The target is a DUF4123 domain-containing protein from Pseudomonas.

Target sequence: MSDMTQADFPSLTPPLYLLLEHDDDLLQRVYEQEPSAVPQRLFANTELDAHRDQGPLLVPLSTDDALLAAYRSAPSDWPGILLACDRPEAELLEHLQRLLIVRFDGNRKALLRYYDPRVASYFFPACDVQSSPAWLGPIRQVAWHGGTWADSAADEATWHCLNNPEAANATPMTAPMPLDDRQTRALERQQLERFVYDWQQRHPQQPFTLAWVWLHQGLAVGFDEYDDLTAYLDLRAQYPGHTDHPAPSTGETRQRLQQLRDYLEASPASKEIHL

Starting binder: RRRRRRLLDFGLFLWDEDLTDEVVDELLSAFFLALDIERRFERDQRRRRGRRRSLVVYIDEDDDEVDWYIVFYDLENGVVVEVLRFRVKRRRRR

This is the structural model for those sequences.
């Protein structure tokens, strides 16, 4: 495993802030690293105020801050995101609070946990800073250590950084903002990748990339609920040499899975390797 | 009456706008509890405590109720070790 705290740590320009994911002892750990820290609870005085102790901490960083050094050297012990912002801290806090609740498909709301490095790895790359600058708002740079679920399966977590050249022109946004199509597809991909990742951990003999192909073949023929997709993947794993699925079938899920099993058992041609 | 099961994704937690504030707070409380349990589990697994375990969080729901299941699975023995269940009843605005 490469050590990602040295060569790949992004260069950000102060003032800097850490937005750290909740942990039972997080506040104590912050003060142990930097006794002069002045953390703020992101959920306080928002519609999430009832859950304020379950939310992340925003921590302004001083020059040569010991907390920053701790984050850099062991980011997996400090899950969160690193922010650069020239605007007053109160203005940054208000923006970060406005990002928490978004609209989805017109009639639903969502808690967007952008401060989780896993979520950040899907959400921020899907933001189009040029055409939709409101999402980053006054944030000049955002950085984190993490990756997608696919990256985790490949042991490829690393440092990421996104620059916002529009930060100087930021105006307050009207929240809650609707997710756009790119962001929606990215977060839906997160859900599917999590499903495959969890399945693959229980089937370590199967590569993530192969299970991902099977998932999409299953979805394409209409296996779309958790139990149905799990049964579909379990069946494909019993015949791992098959690369294609037969023509779409119809009927109840049990019947369709039996038709697939009958096909896989009868067809040795699926042992053909990718040539 | 058919219930649907889905894997819980902690990155984007959704709710219908017509739910009461009380129900939304109950759902958020269950969500944050499940998230805390998952974080502690991942930390323990990273530290290599010698037991191979899997944690699966899923939701089993219909129009009226949401059941959250946090299931601990022992990979060496192939058995469920522990199940935690939380139920939230949906109420909608009039």
């Amino acid at each position: 495993m490469s050590d990602m705290t040295q060569a790949d740590f992004p260069s950000l320009t102060p003032p800097l802030y850490l937005l750290l994911e909740h942990d039972d002892d997080l506040l104590q750990r912050v003060y142990e690293q930097e006794p002069s820290a002045v953390p703020q609870r992101l959920f306080a005085n928002t519609e999430l105020d009832a859950h304020r102790d379950q939310g992340p901490l925003l921590v302004p960083l001083s020059t040569d801050d010991a907390l920053l050094a701790a984050y850099r050297s062991a980011p997996s012990d400090w899950p969160g995101i690193l922010l650069a912002c020239d605007r007053p801290e109160a203005e940054l806090l208000e923006h970060l609070q406005r990002l928490l609740i978004v609209r989805f498909d017109g009639n639903r709301k969502a808690l967007l946990r952008y401060y989780d490095p896993r979520v950040a790895s899907y959400f921020f790359p899907a933001c189009d800073v040029q055409s939709s600058p409101a999402w980053l708002g006054p944030i000049r740079q955002v950085a984190w250590h993490g990756g997608t679920w696919a990256d985790s399966a490949a042991d490829e977590a690393t440092w990421h950084c996104l620059n916002n050249p529009e930060a100087a022109n930021a105006t307050p946004m009207t929240a809650p903002m609707p997710l756009d199509d790119r962001q929606t597809r990215a977060l839906e991909r997160q859900q599917l990748e999590r499903f495959v990742y969890d399945w693959q951990q229980r089937h370590p003999q199967q590569p993530f990339t192969l299970a991902w192909v099977w998932l999409h073949q299953g979805l394409a023929v209409g296996f779309d609920e958790y139990d149905d997709l799990t049964a579909y993947l379990d069946l494909r794993a019993q015949y791992p040499g098959h690369t294609d699925h037969p023509a779409p079938s119809t009927g109840e899920t049990r019947q369709r899975l039996q038709q697939l099993r009958d096909y896989l058992e009868a067809s040795p041609a699926s042992k053909e390797i990718h040539l | 009456r058919r219930r649907r099961r889905r894997l819980l994704d902690f990155g984007l937690f959704l709710w219908d706008e017509d739910l009461t504030d009380e129900v939304v707070d109950e759902l958020l409380s269950a969500f944050f509890l499940a998230l805390d349990i998952e974080r502690r589990f991942e930390r323990d697994q990273r530290r290599r405590r010698g037991r191979r375990r899997s944690l699966v969080v899923y939701i089993d729901e219909d129009d009226d109720e949401v059941d959250w299941y946090i299931v601990f699975y022992d990979l060496e023995n192939g058995v469920v070790v522990e199940v935690l269940r939380f139920r939230v009843k949906r109420r909608r605005r009039r």

All structures and binding outcomes here came from prediction, and none was measured in an experiment.

The first step was Arg4Lys, in the binder's first strand, where arginine formed a salt bridge with the target's Glu225. Predicted binding was essentially unchanged. Lysine kept the charge but hardly reached Glu225, suggesting that this bridge mattered little. The starting design remained the baseline.

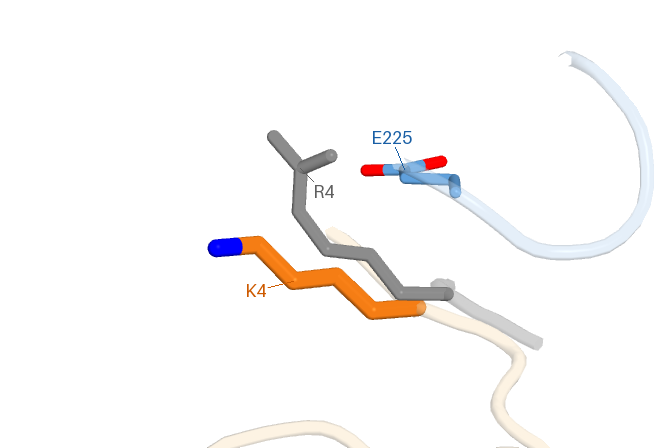
Arg4Lys beside Glu225, with the old side chain in gray, the new one in orange and the target in blue. Only one of the repeated predictions is pictured each time, with dashes for its possible hydrogen bonds; the text goes by what most predictions agree on, which may be fewer bonds.

Next came Phe13Ile/Arg39Asn. Phe13, in the second strand, made a backbone hydrogen bond with the target's Leu111, while Arg39, in the helix, lay against the target's Glu21 and His22 and formed a salt bridge with the former. The pair came out level in the prediction. Isoleucine kept the backbone bond and added packing against Leu111, whereas asparagine only grazed arginine's partners.

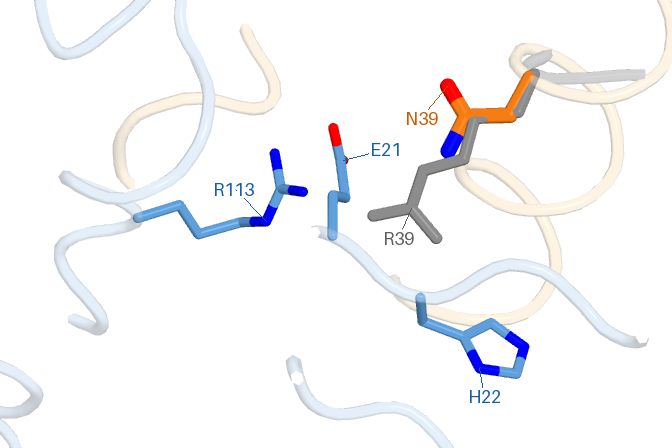
Arg39Asn with the target's Glu21, His22 and Arg113.

Glu17Asn/Phe32Gly/Arg40His touched three sites. Glu17, in a loop, bonded to the target's Asn107 backbone and formed a salt bridge with its Arg103. In the helix, Phe32 nestled among the target's Phe43, His51, Gln54 and Leu111, and Arg40 paired with its Asp24. This was a far poorer predicted binder, with no reliable placement on the target. Glycine may have loosened the helix, but no single substitution could be blamed.

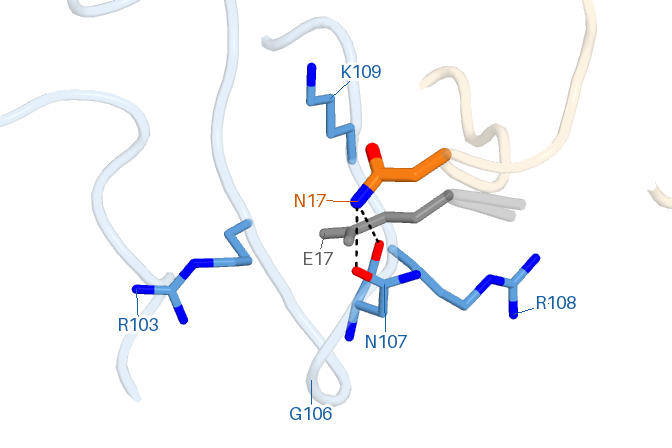
Glu17Asn with the target's Arg103 and Gly106 through Lys109.

In Leu14Ile/Ser29Val/Leu35Met, the strand residue Leu14 had rested on the target's Phe104 and Ala110, while in the helix Ser29 brushed its His51 and Leu35 leaned on its Arg113. The computed effect was neutral. Isoleucine traded Ala110 for Arg108, and the other two replacements kept much the same contacts.

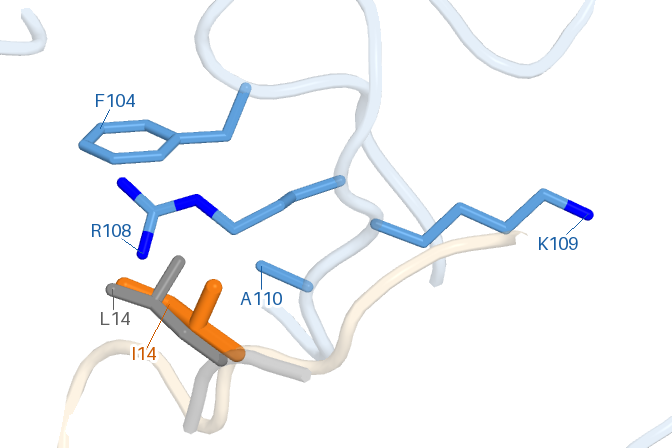
Leu14Ile with the target's Phe104, Arg108, Lys109 and Ala110.

Glu17Lys/Leu35Asp reversed the charge facing the target's Arg103 and put an acid where leucine had met its Arg113. The prediction barely moved. Lysine lost the salt bridge but kept the Asn107 backbone bond and added a hydrogen bond to the target's Gly106 backbone. Aspartate paired with Arg113 but sat near the target's Glu21, so attraction and repulsion may have cancelled.

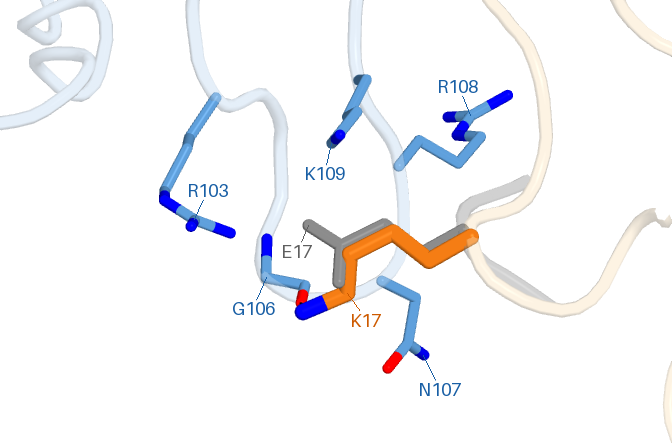
Glu17Lys with the target's Arg103 and Gly106 through Lys109.

Leu7Arg replaced a first-strand residue that packed against the target's Arg194, Phe195 and Tyr226. It was neither a better nor a poorer predicted binder. Arginine gained a salt bridge with the target's Asp198, probably offset by losing Phe195 and bringing a positive charge close to Arg194.

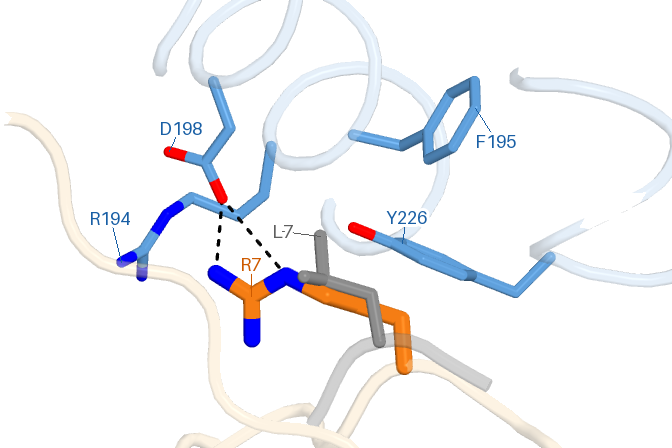
Leu7Arg with the target's Arg194, Phe195, Asp198 and Tyr226.

Phe13Val/Leu35Glu revisited the binder's contacts with the target's Leu111 and Arg113. The variant tied with the baseline in the prediction. Valine, branched like isoleucine and well suited to strands, kept the backbone bond and packed against Leu111. Glutamate met the same compromise as aspartate, between Arg113 and Glu21.

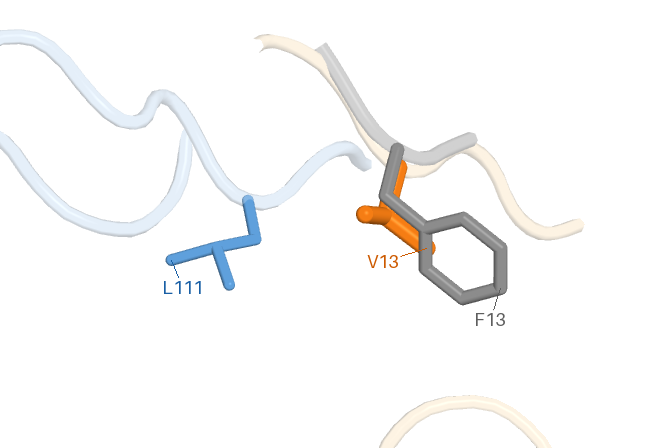
Phe13Val with the target's Leu111.

Leu7Tyr/Leu12Met/Phe32Ser changed three hydrophobic residues: Leu7 by the target's Phe195 and Tyr226, Leu12 among its Ala110, Leu112, Leu179 and Leu187, and Phe32 by its Phe43 and His51. Predicted binding held steady. Tyrosine retained both aromatic neighbors, methionine lost Leu112, and serine gave up nearly all of phenylalanine's contacts. That ring therefore seemed dispensable, at least in this combination.

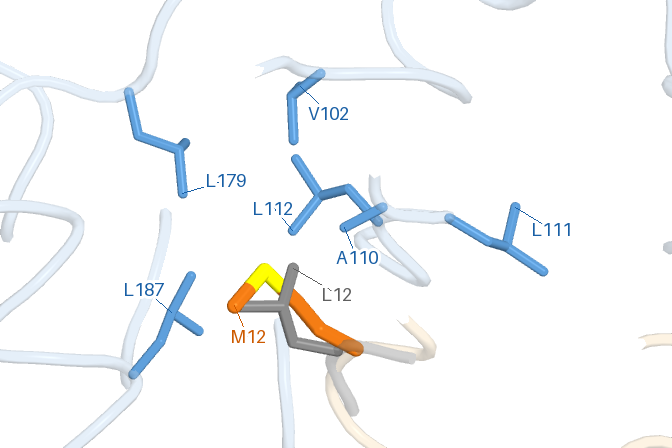
Leu12Met with the target's Val102, Ala110, Leu111, Leu112, Leu179 and Leu187.

Leu14Val/Asp36Glu shortened the strand residue on the target's Phe104 and Ala110 and lengthened a helix residue near its Asp24. This was a better predicted binder and became the baseline. Valine kept both of leucine's partners and added the target's Arg108, while glutamate still faced Asp24's like charge. Valine suits strands and glutamate suits helices better than aspartate does, so either substitution could have helped.

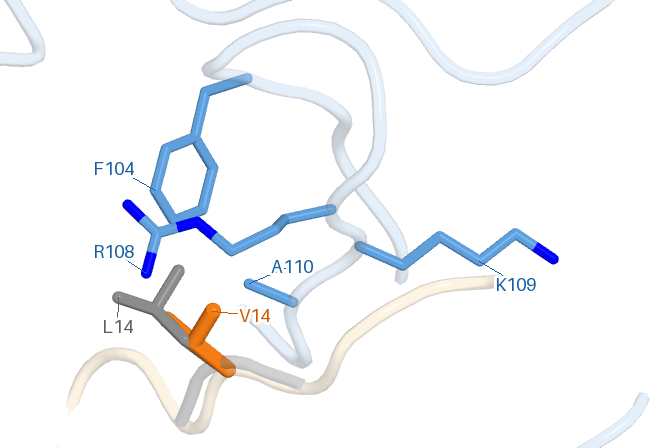
Leu14Val with the target's Phe104, Arg108, Lys109 and Ala110.

On that background came Arg4Met/Glu17Pro/Leu28Phe. Arg4 had paired with the target's Glu225, Glu17 had lain along its Asn107 through Lys109, and the helix residue Leu28 had touched its His51. The combination was computed to be unfavorable. Phenylalanine also reached the target's Leu48 and Leu111, but methionine lost the salt bridge and proline retained only packing against Asn107. Proline has no backbone NH to donate, making the lost hydrogen bond a plausible cause.

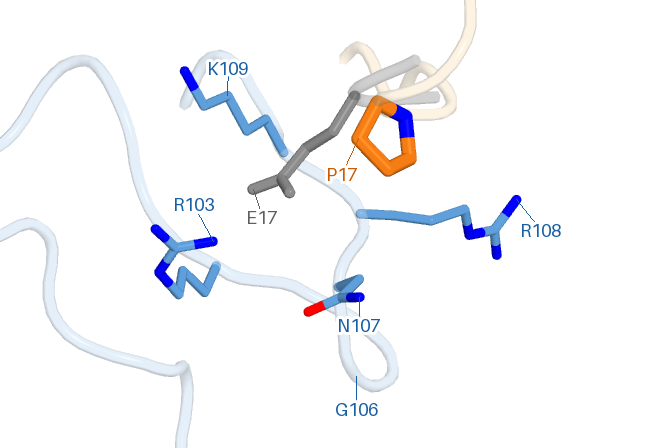
Glu17Pro with the target's Arg103 and Gly106 through Lys109.

Phe13Leu/Ser54Gln altered the residue paired with the target's Leu111 and a third-strand serine that scarcely reached its Arg202. The prediction showed no real difference. Glutamine hydrogen-bonded to Arg202 and to the target's Asp198 backbone. Leucine kept the strand pairing, but its binder neighbors Leu12 and Val14 lost some packing, possibly cancelling a gain.

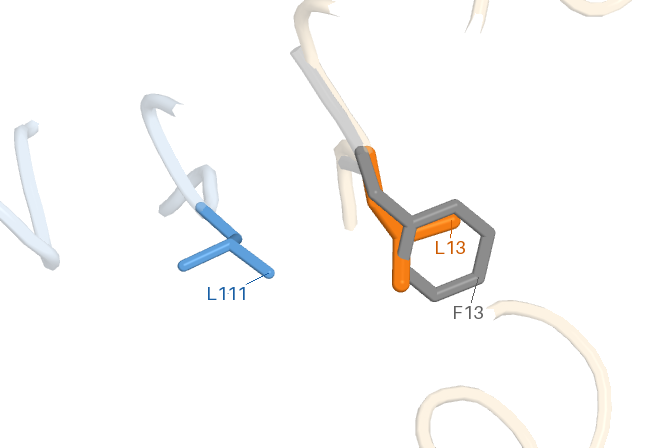
Phe13Leu with the target's Leu111.

Arg46Ser/Leu75Tyr replaced a helix arginine that skimmed the target's Ser76 and a loop leucine resting on its Arg202. It came out behind in the prediction. Serine made no lasting contact, while tyrosine kept Arg202 and added the target's Gln201. These contacts did not explain the decline.

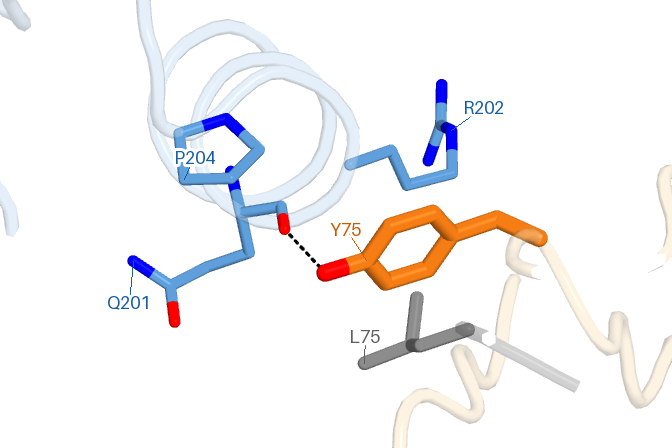
Leu75Tyr with the target's Gln201, Arg202 and Pro204.

In Asp16Asn/Phe31Tyr, the strand aspartate had lightly touched the target's Asn107 and Arg108, and the helix phenylalanine had packed against its Arg113. The result was a poorer predicted binder. Both replacements kept those contacts, leaving the cause unclear, though removing a negative charge near Arg108 may have contributed.

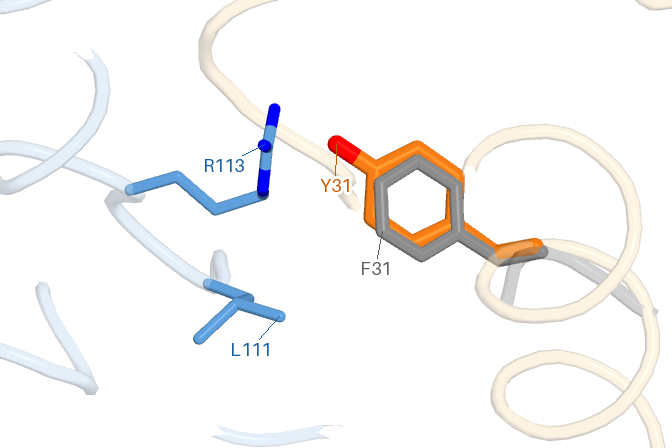
Phe31Tyr with the target's Leu111 and Arg113.

Phe13Ala/Glu17Gln/Leu35Ile changed the residues facing the target's Leu111, Arg103 and Arg113, respectively. The trio was computed to be unfavorable. The backbone bonds and Arg113 packing survived, but the Arg103 salt bridge vanished. Since lysine had lost that bridge without evident cost, alanine's weak strand preference or isoleucine's poorer fit in a helix may have mattered more.

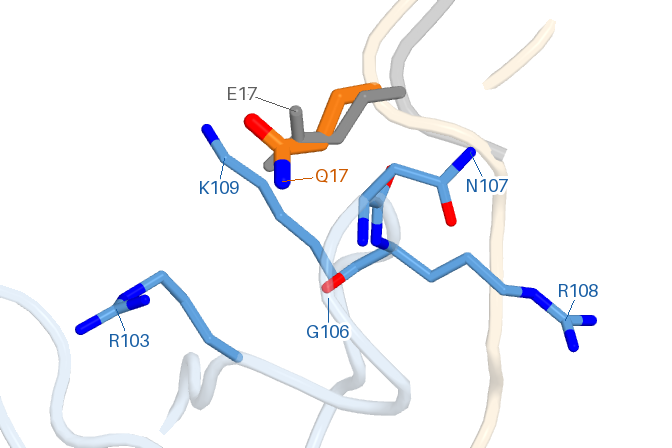
Glu17Gln with the target's Arg103 and Gly106 through Lys109.

Ser54Gln was then tried alone, again replacing the serine at the fringe of the target's Arg202. It came out ahead in the prediction and joined the baseline. The longer side chain packed against the target's Asp198 and hydrogen-bonded to its backbone and to Arg202, apparently spanning a gap that serine could not. This suggested that Phe13Leu had masked the benefit earlier.

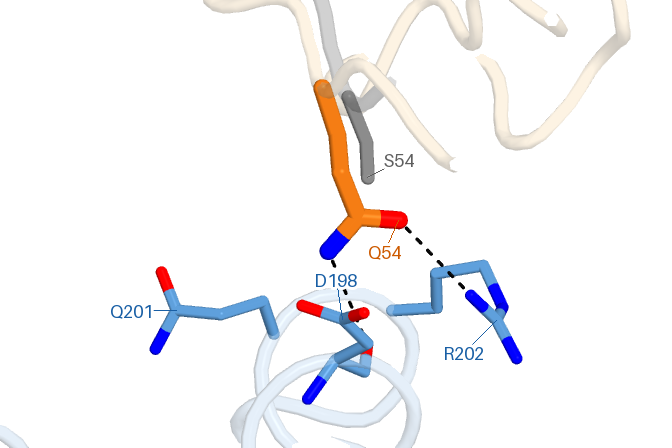
Ser54Gln with the target's Asp198, Gln201 and Arg202.

Arg5Lys/Leu7Gln/Val23Thr followed. In the first strand, Arg5 had a backbone bond with the target's Tyr226 and a salt bridge with its Asp227, and Leu7 lay against its Arg194, Phe195 and Tyr226. Val23, in the helix, had no consistent target contact. The combination was a better predicted binder and was kept. Lysine preserved arginine's interactions and added packing against Asp227, while threonine stayed off the interface. Glutamine gave up Arg194 and Phe195 but hydrogen-bonded to the target's Asp198, perhaps helping by reaching it without arginine's repulsive charge, although its effect was not isolated.

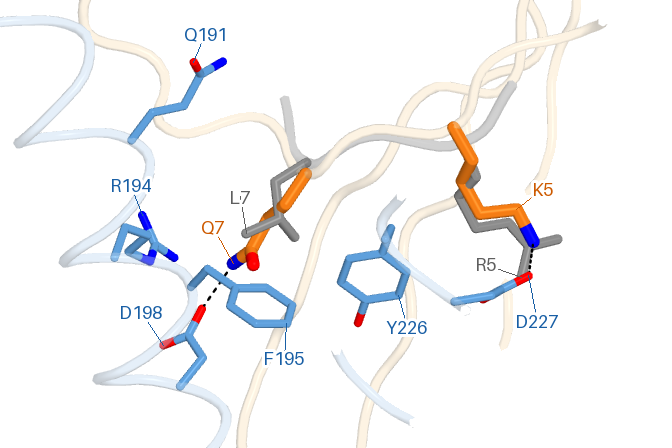
Leu7Gln and Arg5Lys with the target's Gln191, Arg194, Phe195, Asp198, Tyr226 and Asp227.

That design was the best overall. Carrying Arg5Lys/Leu7Gln/Leu14Val/Val23Thr/Asp36Glu/Ser54Gln, it was a far better predicted binder than the starting design, with a confidently modelled interface.

Final binder: RRRRKRQLDFGLFVWDEDLTDETVDELLSAFFLALEIERRFERDQRRRRGRRRQLVVYIDEDDDEVDWYIVFYDLENGVVVEVLRFRVKRRRRR

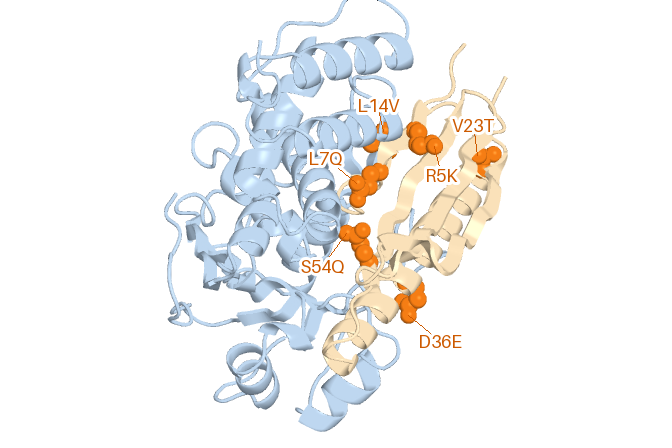
The final complex, with the target in pale blue, the binder in pale orange and side chains that differ from the start as orange spheres.

The predictions favored a binder whose residues 11 to 17 ran alongside the target's Asn107 through Arg113, held by backbone hydrogen bonds. That stretch carried hydrophobic side chains: leucine or methionine at 12, phenylalanine or a beta-branched residue at 13, valine at 14, and the never-varied Trp15 against the target's Ile101 and Leu111. The binder's helix covered the target's His51 and Arg113 and offered arginines to its acidic Glu21, Asp23 and Asp24, though positions 32, 35 and 39 tolerated polar replacements.

Around the target's Asp198 and Arg202, the predictions favored long, neutral hydrogen-bonding side chains, most clearly glutamine at binder position 54 and more tentatively at 7, with a positive residue at 5 facing the target's Asp227. They gave no net reward for new salt bridges that also put like charges together. Proline at 17, glycine at 32 and alanine at 13 appeared only in poorer predicted binders and looked worth avoiding, although none was tested alone.